# Refining a minibinder against a pyridoxamine 5'-phosphate oxidase domain protein

The target was a pyridoxamine 5'-phosphate oxidase N-terminal domain-containing protein, possibly just one domain of it, and the binder was a 66-residue helical miniprotein.

Target sequence: MVEITEELKKLIEEHALGFATVDESGNPHNIAVGDVKVISEDQLIIGDVYLVETIKNIQKNNNVSLVVWNKDWEDNCIGYELKGTAEHFSEGEWFEKAKKIHEGFPVKGAVIVTINKIKKLAVGNP

Starting binder: SKDEEREYKLKRFKFYMAAVLIESDEKEGIKMAETLMRYARKTLNKKQVAELQAFSDKVIEELKKQ

Modelled complex:
Amino acid sequence: MVEITEELKKLIEEHALGFATVDESGNPHNIAVGDVKVISEDQLIIGDVYLVETIKNIQKNNNVSLVVWNKDWEDNCIGYELKGTAEHFSEGEWFEKAKKIHEGFPVKGAVIVTINKIKKLAVGNP
Amino acid sequence: SKDEEREYKLKRFKFYMAAVLIESDEKEGIKMAETLMRYARKTLNKKQVAELQAFSDKVIEELKKQ
Repeated sequence: MVEITEELKKLIEEHALGFATVDESGNPHNIAVGDVKVISEDQLIIGDVYLVETIKNIQKNNNVSLVVWNKDWEDNCIGYELKGTAEHFSEGEWFEKAKKIHEGFPVKGAVIVTINKIKKLAVGNP
Repeated sequence: SKDEEREYKLKRFKFYMAAVLIESDEKEGIKMAETLMRYARKTLNKKQVAELQAFSDKVIEELKKQ
């Protein structure tokens, strides 16, 4: 079981993330998502304002990957890859939460990502 | 401030408009752009709405080229 640390939570909630899905043919599709919130030890909520192909993809193959980083390249270059599964909700409490987070924008739903693997991208590492 | 908040929201609307090019075909993308404009009119001032409308028109033009 994975756990989103406070450091990672801050990074996620303060930056845009790359959000990767796969289509029916196995081809990658990647989009930037913002204002993503950590809702539990292992779950994220993403507001669906403009997602179309992304939603089609997760309805066929719910495996997803996200990347987040801070590119202060000398002192504070931190990044993470997050892998998990995604589910889309167009009603109910997750949808209502997404509407509150993204107040003033045409929210169509919420994407809940349950993270099952976290990799830290270290500065100057390997 | 209210002005800084409105400028941030304008940038968000532009981002969502541009992201439509990645996520949608022409028909769906035009609908999304029109919906975004409807929401923007409730939030942004007249100058910002005019700026966003011009941006939306360019996005729609690009959708038609796809």

The target's site comprised a strand (H29 to A32), nearby D35, a loop running into a helix (V49 to T54), and another loop (H102 to P106) followed by K108. Below, residues not labelled as the target's belong to the binder.

All structures and outcomes came from computational prediction and assessment of the interface, not from measurement. Each variant was built on and compared with the reference, the best design up to that point.

## 1. R12K

R12, in the first helix, formed a salt bridge with target D35, hydrogen-bonded to target H102 and lay against target F105. With lysine there, the design was more likely to bind, by the model, and became the reference. K12 kept the positive charge and the same interactions, so the contacts did not explain the gain.

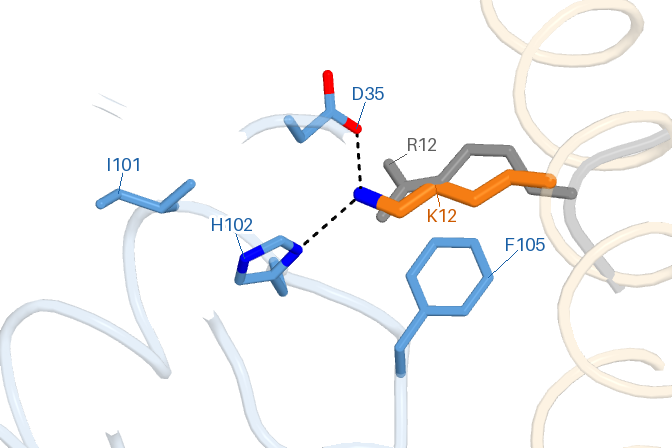
R12K near target D35, H102 and F105, with the old side chain gray, the new one orange and target residues blue. Throughout, dashed lines are the polar contacts of just the one model drawn; the description keeps to bonds found in a majority of the models.

## 2. K9M

K9, also in the first helix, rested against target F105. The model rated the methionine variant less likely to bind, and it was set aside. M9 still touched that ring, while K12 lost its hydrogen bond to target H102, a possible but unproven cause.

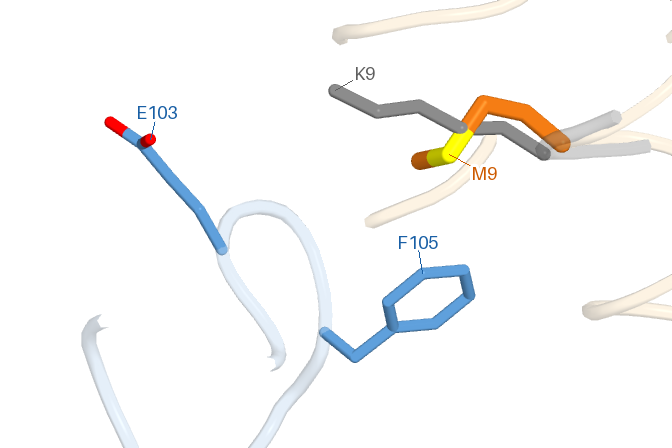
K9M beside target E103 and F105.

## 3. F15M and M32D

F15 in the first helix contacted target A32, and M32 in the second lay against target Y50 and V52. Replacing both lowered the predicted likelihood of binding. M15 had no consistent contact, and D32 only grazed target V52 and K108. Lost nonpolar packing was a plausible cause, though either substitution could have been responsible.

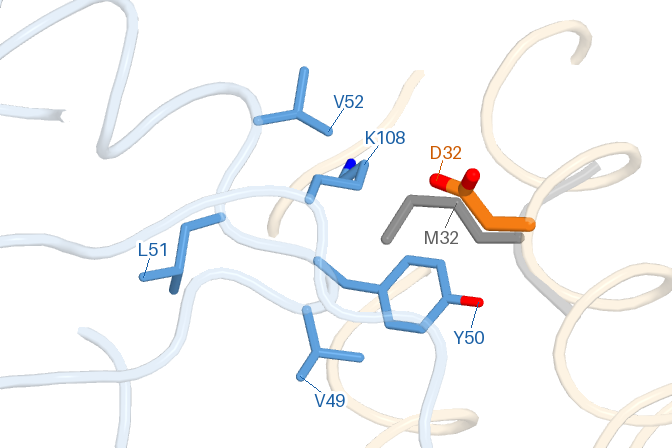
M32D with target V49 to V52 and K108.

## 4. T35E and L36E

Both original residues touched target P106 from the second helix. The double glutamate variant was less likely to bind, by the model. Yet E35 kept that contact and added a salt bridge to target K108, while E36 moved to target Y50, making a backbone-mediated hydrogen bond. A19 lost contact with that tyrosine. The new polar bonds may not have repaid the cost of drawing charges out of water.

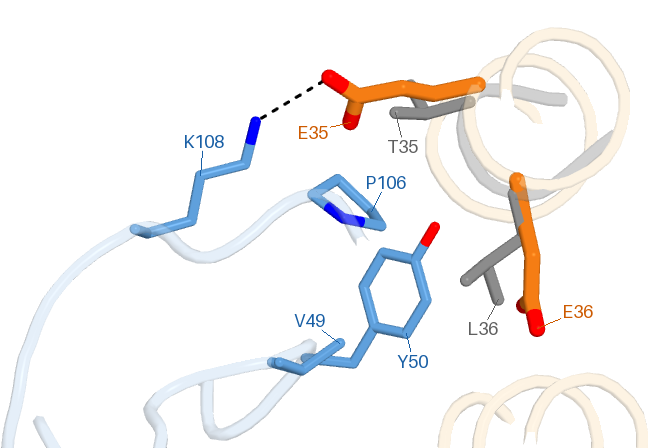
T35E and L36E among target V49, Y50, P106 and K108.

## 5. K9M and L36M

This variant changed K9, against target F105, and L36, against target P106. The model found it more likely to bind, and both substitutions entered the reference. Each methionine kept its predecessor's partner. Since K9M alone had hurt, L36M probably supplied the gain, alone or in combination, perhaps through a more flexible fit. K12 again lost its bond to target H102, so that bond appeared dispensable.

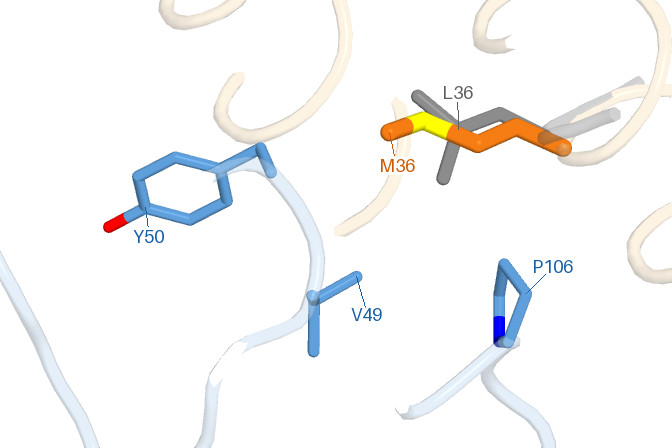
L36M near target V49, Y50 and P106.

## 6. A19L and Y39H

A19 in the first helix sat against target Y50, and Y39 in the second covered target F105 and P106. Binding became far less likely in the model. H39 kept those partners and added target G104, but L19 touched target I31 instead, and F15, Y16 and E23 all lost target Y50. Leucine may have been too bulky, although the histidine's share was not separated.

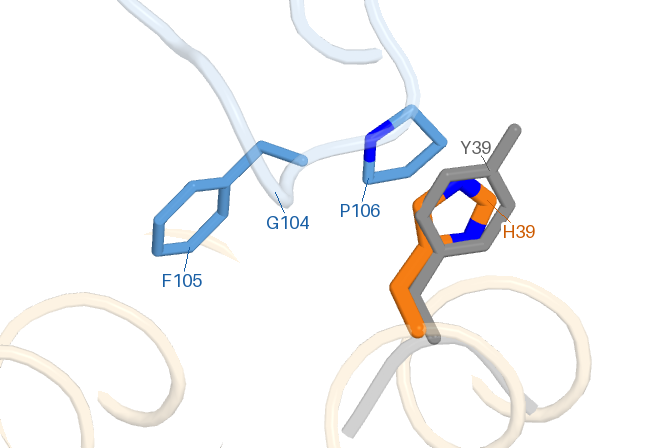
Y39H against target G104, F105 and P106.

## 7. V20I and S24K

V20 in the first helix brushed target Y50, and S24 in the connecting loop brushed target V52. The variant was predicted to be far less likely to bind. Neither replacement made lasting contact, and F15 and E28 lost target Y50 and V52, respectively. Larger side chains may have disturbed how this end of the binder settled.

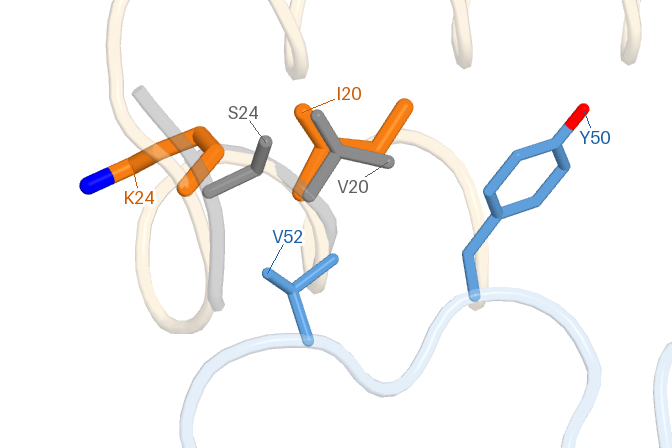
V20I and S24K with target Y50 and V52.

## 8. S24A and A33L

S24 made only glancing contact with target V52, and A33 in the second helix had no regular target partner. By the model, this pair made binding more likely, and both were carried forward. A24 nestled against target V52, a sensible nonpolar match, and M9 gained target G104. L33 stayed off the interface, so any contribution was presumably indirect. Neither substitution was tested alone.

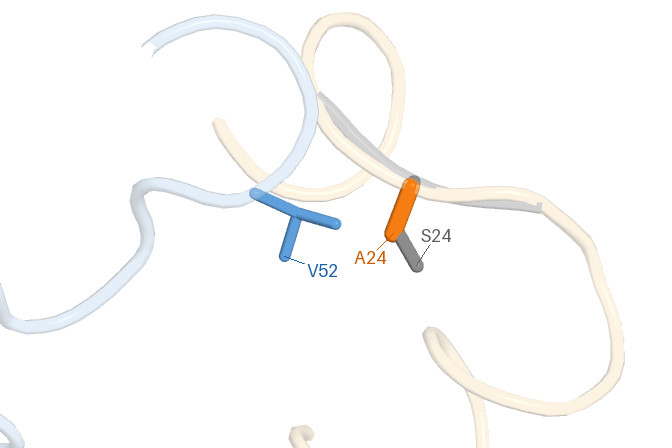
S24A next to target V52.

## 9. E23N and E28L

E23, in the first helix, hydrogen-bonded to target H29 and T54 and to the target backbone from V52 to T54, while packing against target I31, Y50 and L51. E28, in the second, touched target V52. The modelled likelihood of binding fell steeply. L28 kept its partner, but N23 retained only target I31, and F15, Y16 and A19 lost target Y50. The vanished hydrogen bonds were the likeliest cause.

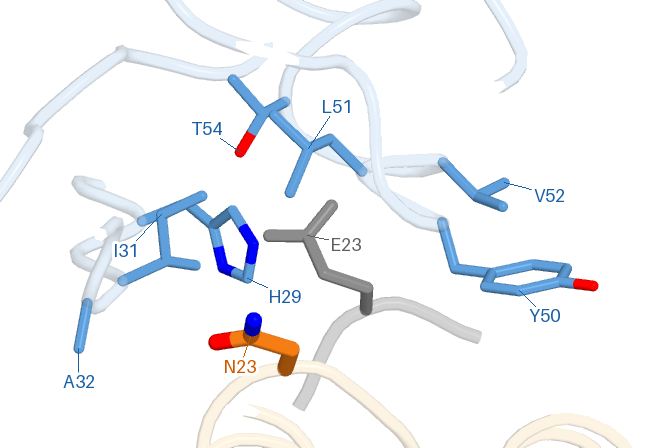
E23N with target H29, I31, A32, Y50 to V52 and T54.

## 10. Y39F

Y39 lay over target F105 and P106. Removing its hydroxyl left the design about as likely to bind, by the model, and the reference kept tyrosine. F39 held the same partners, although F15 lost target Y50. The ring seemed to matter more than the hydroxyl.

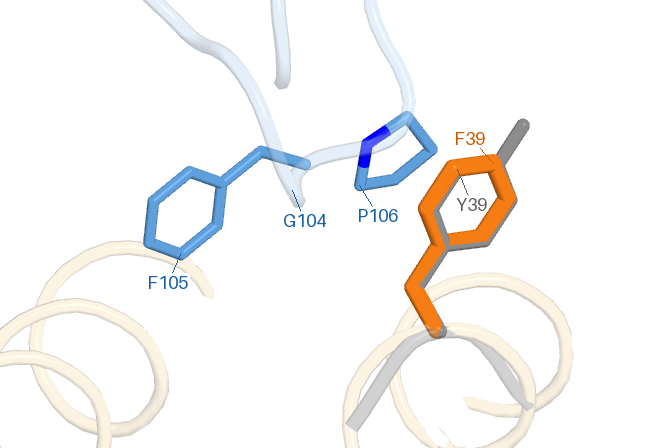
Y39F against target G104, F105 and P106.

## 11. E23N

Here only E23 changed, the residue bonded to target H29, T54 and the nearby backbone. The model judged binding far less likely and could not place the binder reliably. This substitution was therefore damaging without E28L. Shorter and uncharged, asparagine probably could not replace a carboxylate accepting hydrogen bonds from the start of a target helix.

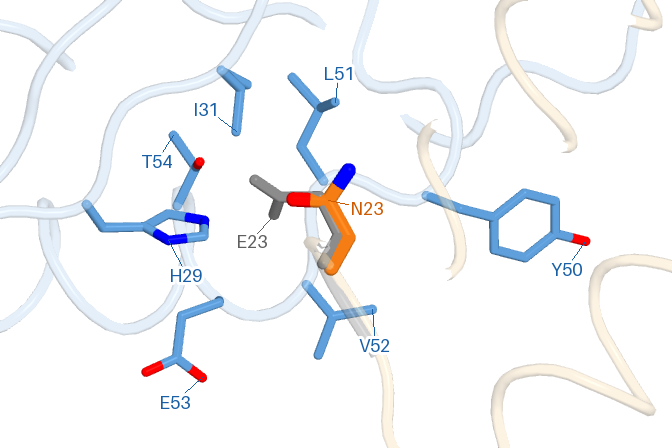
E23N with target H29, I31 and Y50 to T54.

## 12. K12Q and Y16F

K12 paired with target D35 and touched target F105. Y16, in the first helix, contacted target V49, Y50 and F105 and hydrogen-bonded to target H102. Together the substitutions made the design less likely to bind in the model. The packing survived, but the salt bridge and hydrogen bond did not, and either loss could have mattered.

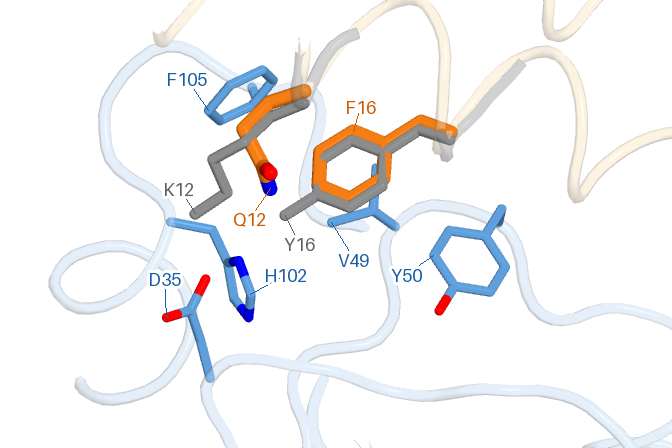
Y16F and K12Q among target D35, V49, Y50, H102 and F105.

## 13. K12Q and E28F

This variant replaced K12, the partner of target D35, and E28, which touched target V52. Predicted binding was far less likely. F28 still met target V52, and Q12 kept target F105 but lost the salt bridge. A new hydrogen bond from Y8 to target D35 evidently did not compensate. The lost charge pair probably contributed, and the bulky F28 may have too.

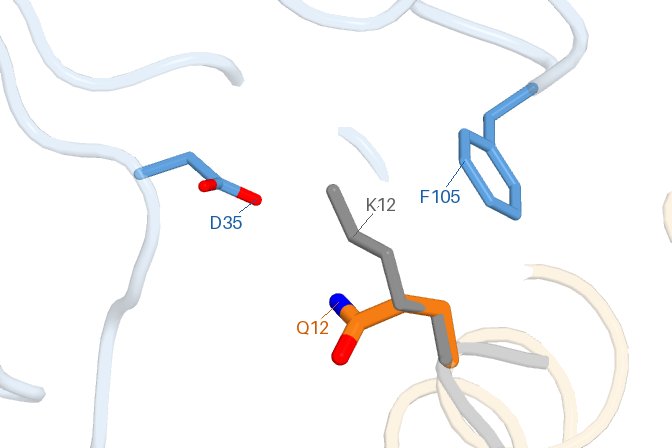
K12Q near target D35 and F105.

## 14. Y16Q and E23R

Y16 lay among target V49, Y50 and F105, while E23 bonded to target H29 and T54. The model made this variant far less likely to bind and gave no dependable arrangement of the complex. Losing an aromatic ring and reversing a charge could each have been costly.

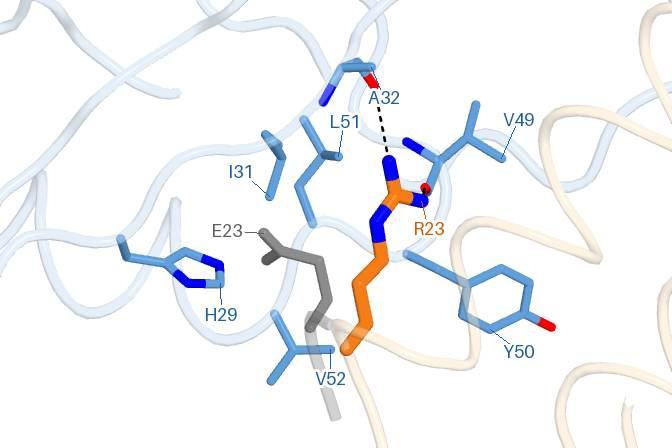
E23R with target H29, I31, A32 and V49 to V52.

## 15. A19K and E28L

A19 touched target Y50, and E28 touched target V52. With both replaced, the predicted chance of binding dropped sharply, and the binder's placement was too uncertain to assign contacts. As with leucine, position 19 may have lacked room, though neither replacement there was tested alone.

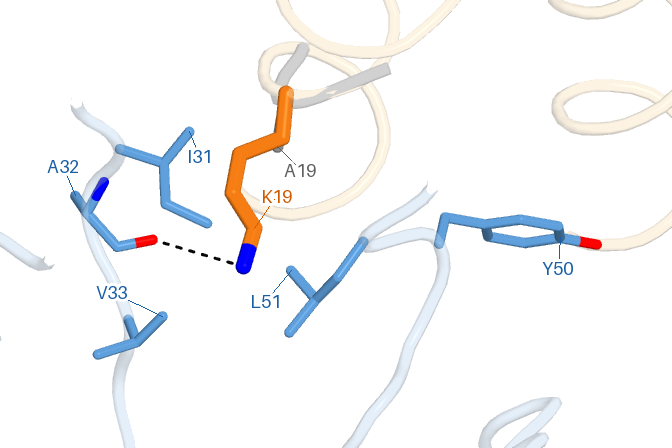
A19K with target I31, A32, V33, Y50 and L51.

## 16. Y16L

Y16 offered its ring to target V49, Y50 and F105 and its hydroxyl to target H102. Leucine left the design far less likely to bind, by the model. L16 kept the packing partners but not the hydrogen bond, and F15 and I22 lost target Y50 and I31, respectively. The milder decline of the Y16F-containing variant suggested that the flat aromatic ring itself mattered.

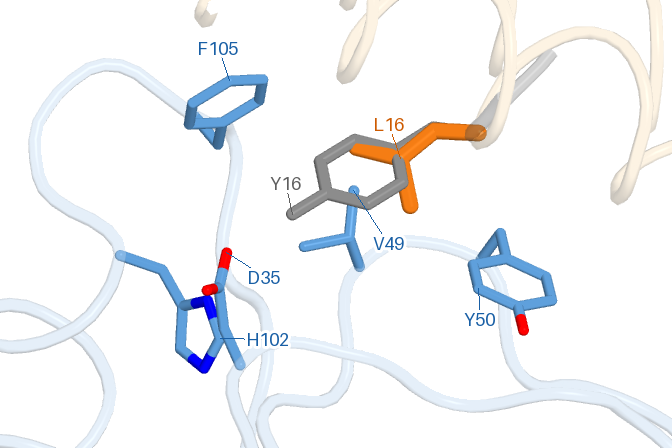
Y16L among target D35, V49, Y50, H102 and F105.

## 17. E23K and M36F

E23 held its hydrogen-bond network around target T54, whereas M36 only skimmed target V49, Y50 and P106. The model considered the variant far less likely to bind. F36 packed against those residues and target F105, but K23 kept just target Y50 and a new bond to the target's V49 backbone. Consistent with the other changes at position 23, losing the carboxylate probably outweighed any added packing.

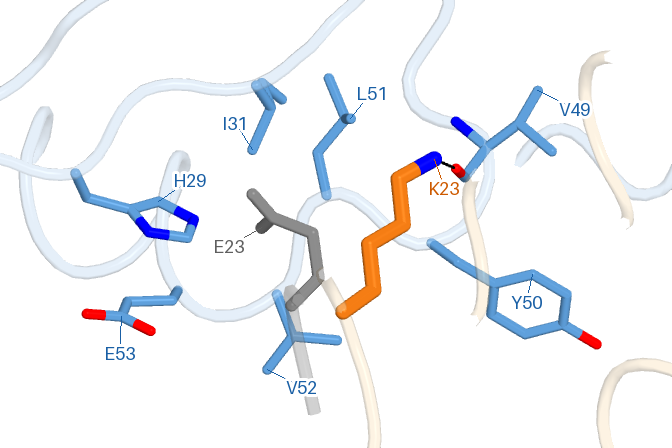
E23K with target H29, I31 and V49 to E53.

## 18. F13L

F13, in the first helix, rested on target F105. Leucine made binding far less likely, according to the model. L13 still touched the ring, but M9 and K12 lost it, and M9 also lost target G104. Phenylalanine may have held this whole patch in place.

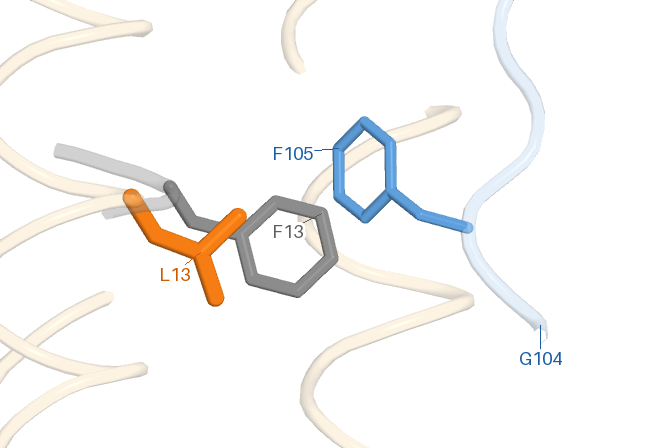
F13L beside target G104 and F105.

## The resulting design

The best design was variant 8, carrying K9M, R12K, S24A, A33L and L36M. By the model, it was far more likely to bind than the starting design, and its interface was predicted with confidence.

Final binder: SKDEEREYMLKKFKFYMAAVLIEADEKEGIKMLETMMRYARKTLNKKQVAELQAFSDKVIEELKKQ

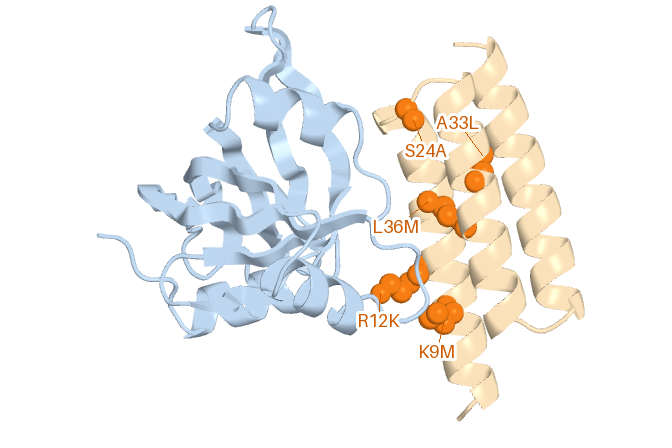
The final complex, with the target pale blue, the binder pale orange and side chains that differ from the start as orange spheres.

## What this target wants

The predictions favored glutamate at position 23, bonded to target H29, T54 and the adjoining backbone, and the aromatic F13 and Y16 against target F105. With less certainty, they favored a positive charge at 12 facing target D35, where lysine outperformed arginine. Position 39 accepted tyrosine or phenylalanine over target P106.

Evidence from paired substitutions pointed to small residues at 19 and 24, and to nonpolar packing from F15, M32 and M36. Changes to avoid were replacing E23, exchanging F13 or Y16 for leucine, and probably adding bulk at 19 or acidic groups at 32, 35 and 36.